# Reading an antibody interface with YqfC, edit by edit

The target was YqfC, a sporulation protein from Clostridia, and the binder was an antibody Fv. Residues are numbered sequentially along each chain shown, without an antibody numbering scheme.

Target sequence: MLKDWIQETQVLPEEIIQDIPVLYVLGQKEIKIMNYKKILHYSPEEMVLLLNANRLIVSGEALNIDYFNEDEICIRGHVISITYQSG

Starting design: VH: QVQLVQSGAEVKKPGSSVKVSCKASGGSFSDYAYSWVRQAPGQGLEYLGWIMPIFDVTKYNEKFKGRVTITADKSTSTAYMELSSLRSEDTAVYYCARGDGGYSASPKNLYYWGQGTMVTVSS VL: DVVMTQSPLSLPVTLGQPASISCRSSQSVQSILGTNYLYWFQQRPGQSPRRLIYKASNRDSGVPDRFSGSGSGTDFTLKISRVEAEDVGVYYCMQGRHSTITFGQGTKLEIK

Co-folded model of the target and the binder:
């Protein structure tokens, strides 16, 4: 999967790919967000992340930050909705 | 520059608690996550957990869940780690650490370190 | 928890010679975008740890070029091209991708 995705984007500069937010969703149990800018809000029911020009709203129950680093955040719990919101 | 200054050494009896402070200077305290790491004499590094003061959210190493409490006081720019039900194997130097990153400063970056606080647990 | 295994645990080196420290993780520390969340620390005697390398291969500011990191996935290496006296200390790898941060056991570098 990742190899095929990379092969399909080989003509794109890495700096463009590096700036694009990427979401990996595993059912309703886990979401990883890569290339986010900032955590704007956290509660067990809602997380709000700043992306490039918009916000990502993850809603659910018992949401927790499993880990995060400068580029990637992993949220676990029961994910109910994932919404983009214009900033 | 960023400085993390920890409270002084402590000697404790088994079964008691210890609370170590970590005062941050040189930046916006609430914009960063703060981590706690310990090191028993002659041993390696062991992670305890982190706090994001802006959201008052914590994550603990499950090994210490139930015994460790990490808090922060935004008004004094100070993070705290409290370890309860102390045992002799909790004898260690306790470090606080912070990342050097930008807007989403990570507890895993561990770039700035406090000077360490020796906690000795003896019966 | 992800187990980080360093080799060797004790590393005597002659001044001016190269040194190499291996770190292996029990699970991949590489993201699906290819970034390796693997970090190297140096702890000189009596001092707090100092970060040397972040994201497997990036030197922190002020870290001499004789230090380099490489590897991906589960296998990583810290190299010192020519060991100097100030390099004495213990070196730790750390993974930053999984729920609980974990460190390797440490490699004690000594001048023989």
């Amino acid at each position: 999967m990742l190899k095929d995705w990379i092969q399909e984007t080989q003509v794109l500069p890495e700096e463009i790919i590096q700036d694009i937010p990427v979401l990996y969703v595993l059912g309703q149990k886990e979401i990883k967000i890569m290339n986010y800018k900032k955590i704007l809000h956290y509660s067990p029911e809602e997380m709000v992340l700043l992306l490039n020009a918009n916000r990502l709203i993850v809603s659910g129950e018992a949401l927790n930050i499993d880990y995060f680093n400068e580029d990637e955040i992993c949220i676990r719990g029961h994910v109910i909705s994932i919404t983009y919101q214009s900033g | 520059q960023v400085q993390l200054v920890q409270s002084g050494a402590e000697v404790k009896k088994p079964g008691s608690s210890v609370k170590v402070s970590c005062k941050a200077s040189g930046g916006s305290f609430s914009d960063y996550a703060y981590s706690w790491v310990r090191q028993a004499p002659g041993q390696g590094l062991e992670y305890l957990g982190w706090i994001m003061p802006i959201f008052d959210v914590t994550k603990y190493n499950e090994k210490f869940k139930g015994r460790v409490t990490i808090t922060a006081d935004k008004s004094t720019s100070t993070a705290y780690m409290e370890l309860s039900s102390l045992r002799s194997e909790d004898t260690a130097v306790y470090y606080c650490a912070r990342g050097d990153g930008g807007y989403s400063a990570s507890p895993k970056n561990l770039y700035y370190w406090g000077q360490g606080t020796m906690v000795t647990v003896s019966s | 928890d992800v187990v980080m295994t360093q080799s060797p645990l004790s590393l005597p080196v002659t001044l001016g010679q190269p040194a190499s420290i291996s770190c292996r993780s029990s699970q991949s520390v590489q993201s699906i975008l290819g970034t390796n969340y693997l970090y190297w620390f140096q702890q000189r005697p009596g001092q707090s740890p100092r970060r040397l390398i972040y994201k497997a291969s990036n030197r922190d500011s002020g870290v001499p070029d004789r230090f380099s990191g490489s590897g991906s996935g589960t296998d990583f290496t810290l190299k010192i091209s020519r060991v100097e006296a100030e390099d004495v200390g213990v070196y730790y790898c750390m993974q930053g991708r999984h729920s609980t941060i974990t460190f390797g056991q440490g490699t004690k570098l000594e001048i023989k």

Every structure and outcome here came from computational prediction, and none was measured.

The starting Fv lay across the target's strands and adjoining loops. In CDR-H2, heavy F55 rested on target I39, L40, H41 and Y42, while heavy K59 formed a salt bridge with target D66. Heavy W50, M52 and P107 gathered around target F68. Light I32 and L33 covered target M34, and light Y37, K55 and R97 met the target's acidic run of E70, D71 and E72. This design was the first lead, and each candidate was built from and compared with the current lead.

## Heavy F55Y+S106E

Under heavy F55Y+S106E, the predicted interface became weaker. Heavy F55 had covered target I39 through Y42, and heavy S106 in CDR-H3 had hydrogen-bonded to the backbone of target F68. The candidate could not be placed reliably, so its contacts were unknown. A glutamate near an acidic loop may have been unwelcome, but either edit could have been responsible.

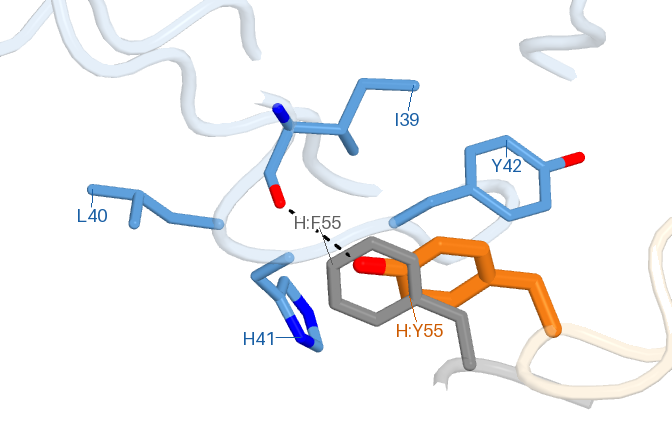
Heavy F55Y is shown with the old side chain in gray, the new one in orange, and target I39, L40, H41 and Y42 in blue. Only one of the repeated predictions is pictured each time, with dashes for its possible hydrogen bonds; the text counts only contacts that most of the models share.

## Heavy F55L + light K55N

For heavy F55L + light K55N, predicted binding went down. Leucine removed the aromatic ring beside target H41 and Y42, while asparagine in CDR-L2 removed the charge that had paired with target D71. Both were plausible losses, though no dependable pose emerged to explain the result. The starting design remained the lead.

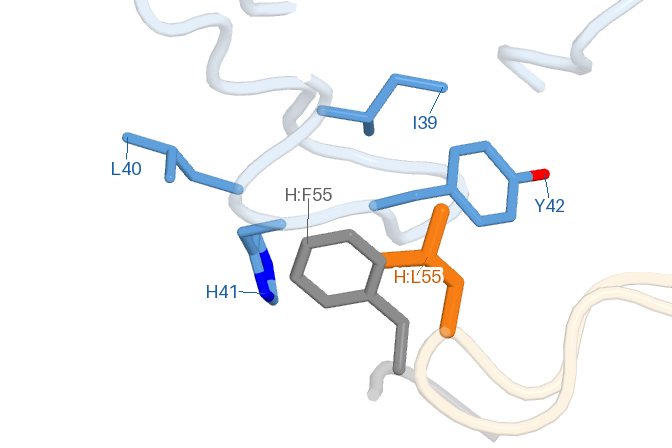
Heavy F55L is shown beside target I39, L40, H41 and Y42.

## Heavy D31E+Y103Q

With heavy D31E+Y103Q in place, the Fv was predicted to engage the target better than the current lead did. In CDR-H1, heavy D31 had lacked a stable partner, and the longer glutamate just reached target K38. In CDR-H3, heavy Y103 had leaned on that same lysine, whereas glutamine made no lasting contact.

Packing also disappeared between heavy W50 and target I65, and between heavy S104 and target Y36, so the contacts did not readily explain the gain. Both edits were carried forward.

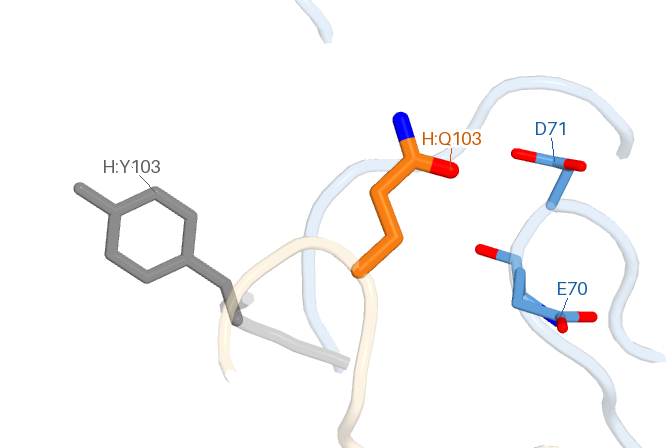
Heavy Y103Q is shown near target E70 and D71, with the old binder laid onto the new pose.

## Light I32L

Light I32L left the modelled interface about as strong as before. Both isomers touched target M34 from CDR-L1, and leucine added packing and a backbone-to-backbone hydrogen bond with target L12. The extra contacts brought no clear benefit, and isoleucine stayed.

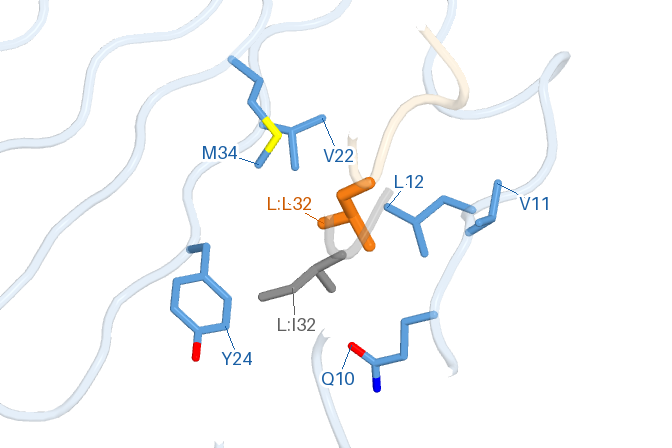
Light I32L is shown among target residues including L12, V22 and M34.

## Heavy A33V+Q103D

The direction of predicted binding for heavy A33V+Q103D was essentially flat. Neither original residue had held a steady contact. Valine now reached target F68, and aspartate grazed target K37 and K38. However, heavy M52 and S106 lost their packing against target F68, suggesting that contact around the ring was merely redistributed. Neither edit was kept.

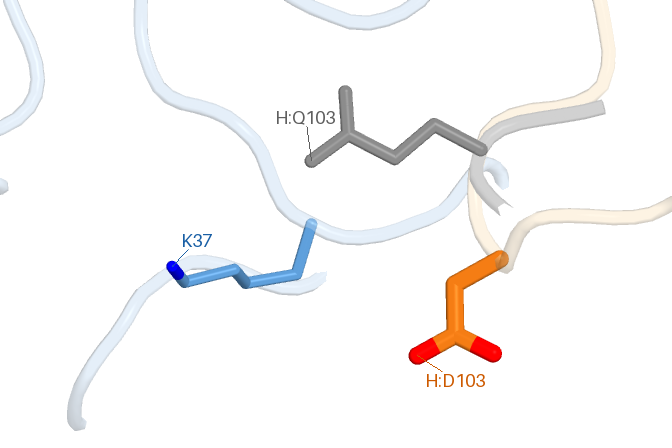
Heavy Q103D is shown near target K37, with the old binder superimposed on the new pose.

## Light Y37H+Y39V

Carrying light Y37H+Y39V, the Fv was expected to hold the target about as well as the current lead. Histidine stayed against target N69 but replaced the tyrosine's hydrogen bond to target D71 with packing. Valine gave up light Y39's hydrogen bond to target E70. A new bond from light T35 to target D71 may have compensated. The lead was unchanged.

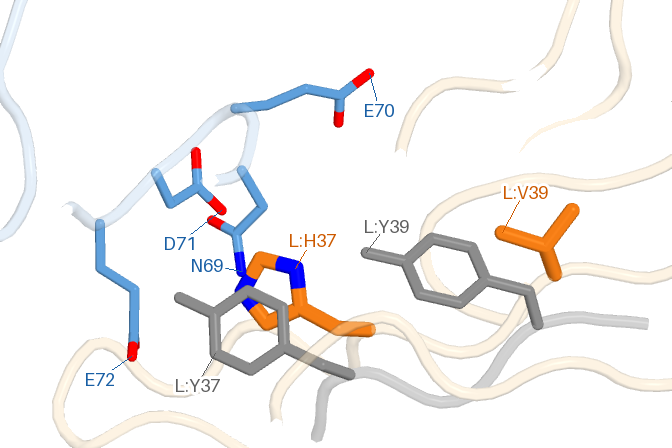
Light Y37H+Y39V is shown with target N69, E70, D71 and E72.

## Light S31Y+R97M

Under light S31Y+R97M, the computed interface became far weaker. Light S31 had brushed target E72, while light R97 in CDR-L3 had formed a salt bridge with it, despite lying near the like charge of target K32. No reliable pose was found for the candidate. Crowding by tyrosine and loss of the charge pair were both possible causes, and the edits were dropped.

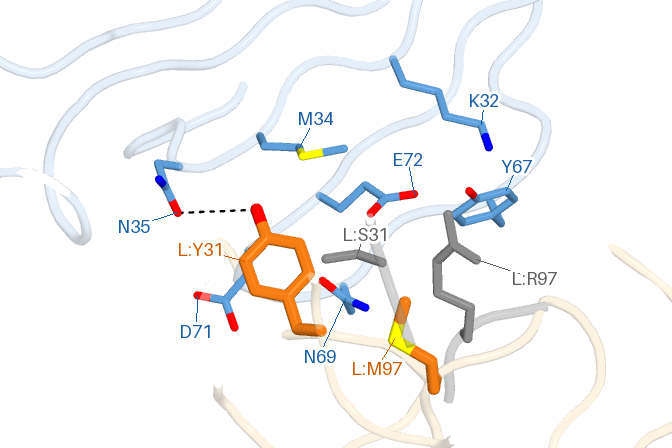
Light S31Y+R97M is shown among target residues including K32, M34 and E72.

## Heavy W50F

Heavy W50F moved predicted binding neither up nor down to any clear degree. The smaller ring still met target F68, suggesting that either aromatic could serve here. Nearby, heavy S106 lost its hydrogen bond and packing with target F68 and touched target E70 instead. Tryptophan was retained.

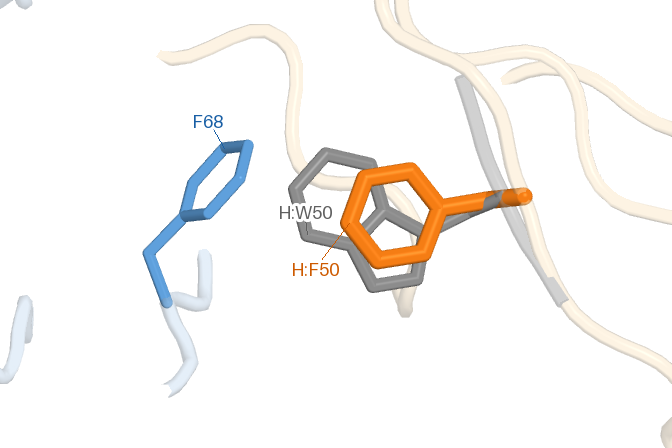
Heavy W50F is shown beside target F68.

## Heavy K59T+Q103R

With heavy K59T+Q103R in place, modelled engagement was worse than for the current lead. Heavy K59 had lain against target D66 and hydrogen-bonded to the backbone of target I65, which the shorter threonine scarcely reached.

Unlike the glutamine it replaced, heavy R103 was well connected, with hydrogen bonds to the backbones of target Y36 and E70, packing against target K37 and a salt bridge to target D71. Losing the lysine may have outweighed all this, or the arginine may have carried its own cost. Neither edit was kept.

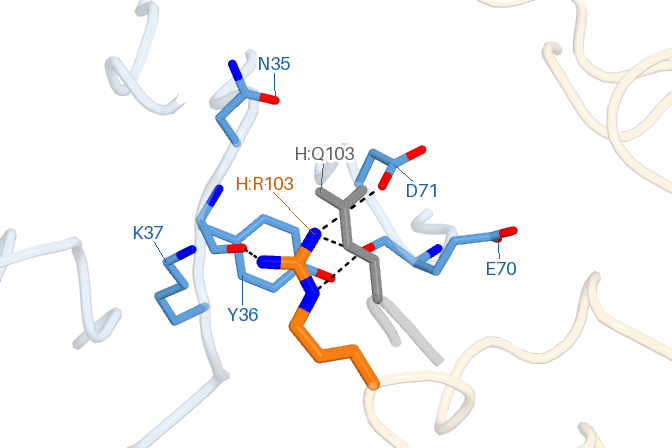
Heavy Q103R is shown with target N35, Y36, K37, E70 and D71.

## Light L33I

Under light L33I, the predicted interface became neither clearly stronger nor weaker. Isoleucine preserved leucine's contacts with target V22 and M34 and also reached target I17. This greasy patch seemed to accept either branching pattern, and leucine stayed.

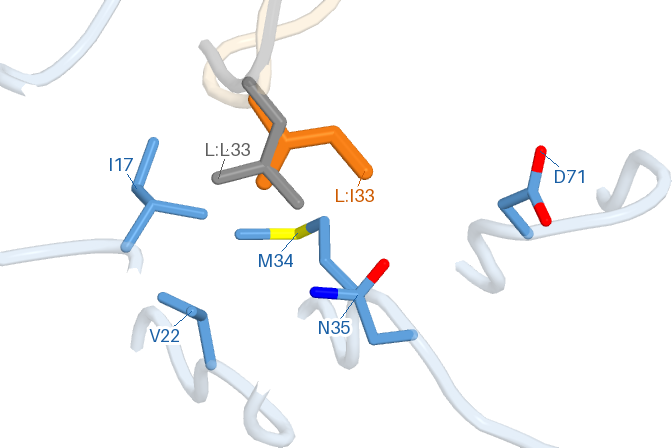
Light L33I is shown near target I17, V22 and M34, with the old binder laid onto the new pose.

## Heavy A105P + light R97G

For heavy A105P + light R97G, expected binding held roughly level. Proline, like alanine, only skimmed target F68. Glycine, which just brushed target N69, removed both the salt bridge with target E72 and the like-charge encounter with target K32. Those effects may have offset each other, perhaps helped by new packing between light Y37 and target E72.

The edits were not kept, but they suggested that losing light R97 was not enough to explain the earlier fall with light S31Y+R97M.

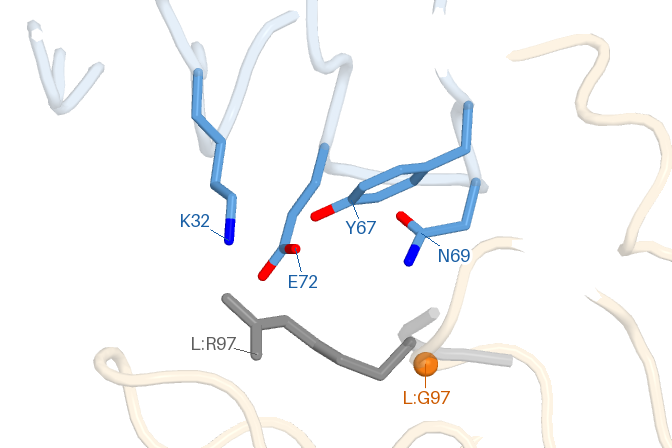
Light R97G is shown with target K32, Y67, N69 and E72.

## Light S31N+T35K

With light S31N+T35K, the Fv was predicted to grip the target better than the current lead. Light T35 had made no steady contact, but lysine reached from CDR-L1 to form a salt bridge with target D71 and hydrogen bonds to target N35 and the backbone of target Q18. Asparagine kept serine's faint contact with target E72 and added another with target M34.

A long, positive side chain suited the acidic loop, making lysine a plausible contributor, although it was never tested alone. Both edits joined the lead.

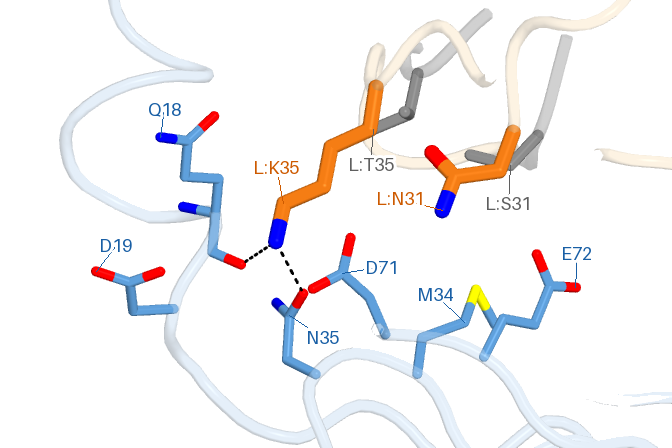
Light S31N+T35K is shown among target residues including Q18, N35, D71 and E72.

## Heavy K108S

Under heavy K108S, the predicted interface became far stronger. The CDR-H3 lysine had rested against target N69, whereas serine hydrogen-bonded to target E70. Elsewhere, heavy W50 regained target I65, and light N31 settled against target M34 and bonded to target E72, although heavy S106 lost its bond to the backbone of target F68.

Removing a positive charge beside an acidic loop might seem costly, but this lysine had formed no salt bridge with the target. A small polar residue probably fitted the space better. The edit was carried forward.

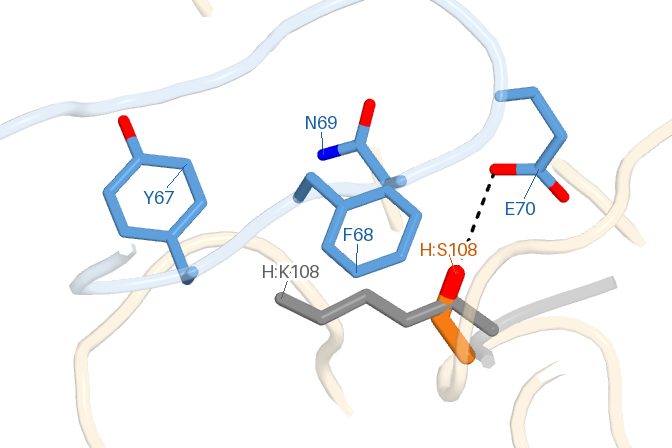
Heavy K108S is shown with target Y67, F68, N69 and E70.

## Heavy F55N

Heavy F55N sent predicted binding downward. Phenylalanine had spanned target I39 through Y42, while asparagine made only glancing contact with target H41 and Y42. Light N31 also lost its hydrogen bond to target E72. As a single edit, this gave direct support to the idea that the strand favored a broad, nonpolar partner. Phenylalanine stayed.

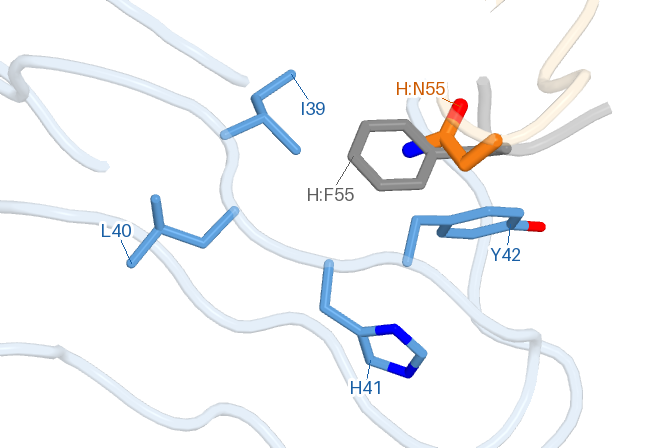
Heavy F55N is shown against target I39, L40, H41 and Y42.

## Heavy S108R + light Y37I

With heavy S108R + light Y37I in place, computed engagement was far worse than for the current lead. Arginine lay against target Y67 and gave up serine's hydrogen bond to target E70. Isoleucine lost tyrosine's bond to target D71 and most of its contact with target N69 and D71. The salt bridge between heavy K59 and target D66 also disappeared.

The result fitted the idea that long, positive side chains sat poorly at heavy 108, though the light edit may have shared the blame. Both were dropped.

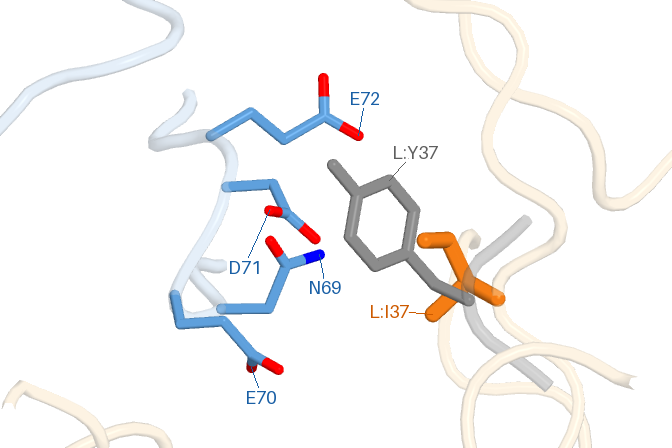
Light Y37I is shown beside target N69, E70, D71 and E72.

## Heavy F55Y+P107A

Under heavy F55Y+P107A, the modelled interface weakened. Tyrosine kept most of phenylalanine's packing and added hydrogen bonds to the backbones of target I39, L40 and H41. Alanine still touched target F68, as proline had, while light K55 lost its packing against target E70.

These contacts offered little explanation. Burying a hydroxyl or loosening CDR-H3 could have cost more than the new bonds returned. Neither edit was kept.

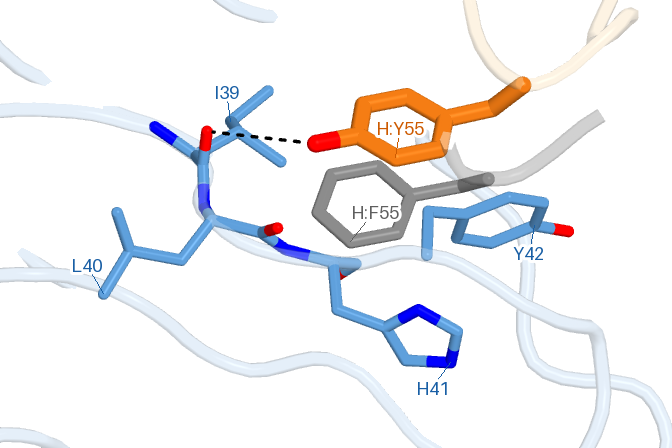
Heavy F55Y is shown alongside target I39, L40, H41 and Y42.

## The final design

The best design overall combined heavy D31E+Y103Q+K108S with light S31N+T35K, and its predicted binding was far better than that of the start. Its interface was modelled with confidence.

Final sequence: VH: QVQLVQSGAEVKKPGSSVKVSCKASGGSFSEYAYSWVRQAPGQGLEYLGWIMPIFDVTKYNEKFKGRVTITADKSTSTAYMELSSLRSEDTAVYYCARGDGGQSASPSNLYYWGQGTMVTVSS VL: DVVMTQSPLSLPVTLGQPASISCRSSQSVQNILGKNYLYWFQQRPGQSPRRLIYKASNRDSGVPDRFSGSGSGTDFTLKISRVEAEDVGVYYCMQGRHSTITFGQGTKLEIK

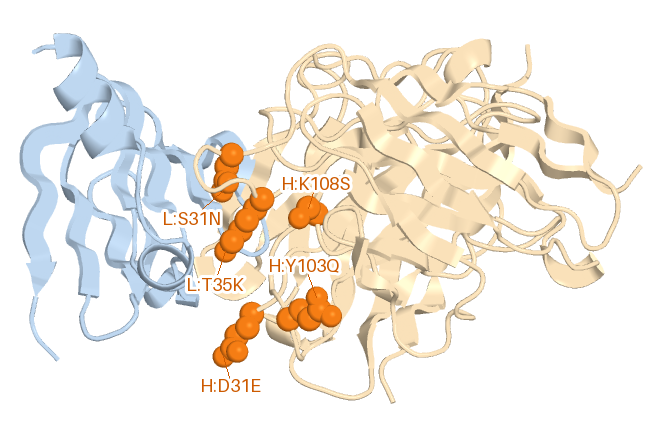
The whole final complex is shown with the target in pale blue, the binder in pale orange and the side chains that differ from the start as orange spheres.

## What YqfC wants from a binder

On the target's strands, the predictions favored nonpolar cover. Phenylalanine at heavy 55 suited target I39 through Y42, and every candidate that replaced it fared worse, though only asparagine was tested alone. Target F68 accepted either tryptophan or phenylalanine at heavy 50, and the patch around target M34 took leucine or isoleucine at light 32 and 33.

Around target E70, D71 and E72, the predictions favored well-placed polar groups. The clearest case was the small serine at heavy 108, with asparagine at light 31 and lysine at light 35 helping as a pair. Glutamate at heavy 31 and glutamine at heavy 103 also helped together, for less evident reasons. Paired edits gave more tentative support to keeping heavy K59 opposite target D66, heavy P107 against target F68, and a hydrogen-bonding ring such as tyrosine or histidine at light 37.

The predictions argued against shrinking heavy 55 or placing a long, positive residue at heavy 108, and less certainly against bulk at light 31 or an acid at heavy 106. Positive charge near this acidic surface appeared useful only where it fitted, and additional contacts alone did not ensure better predicted binding.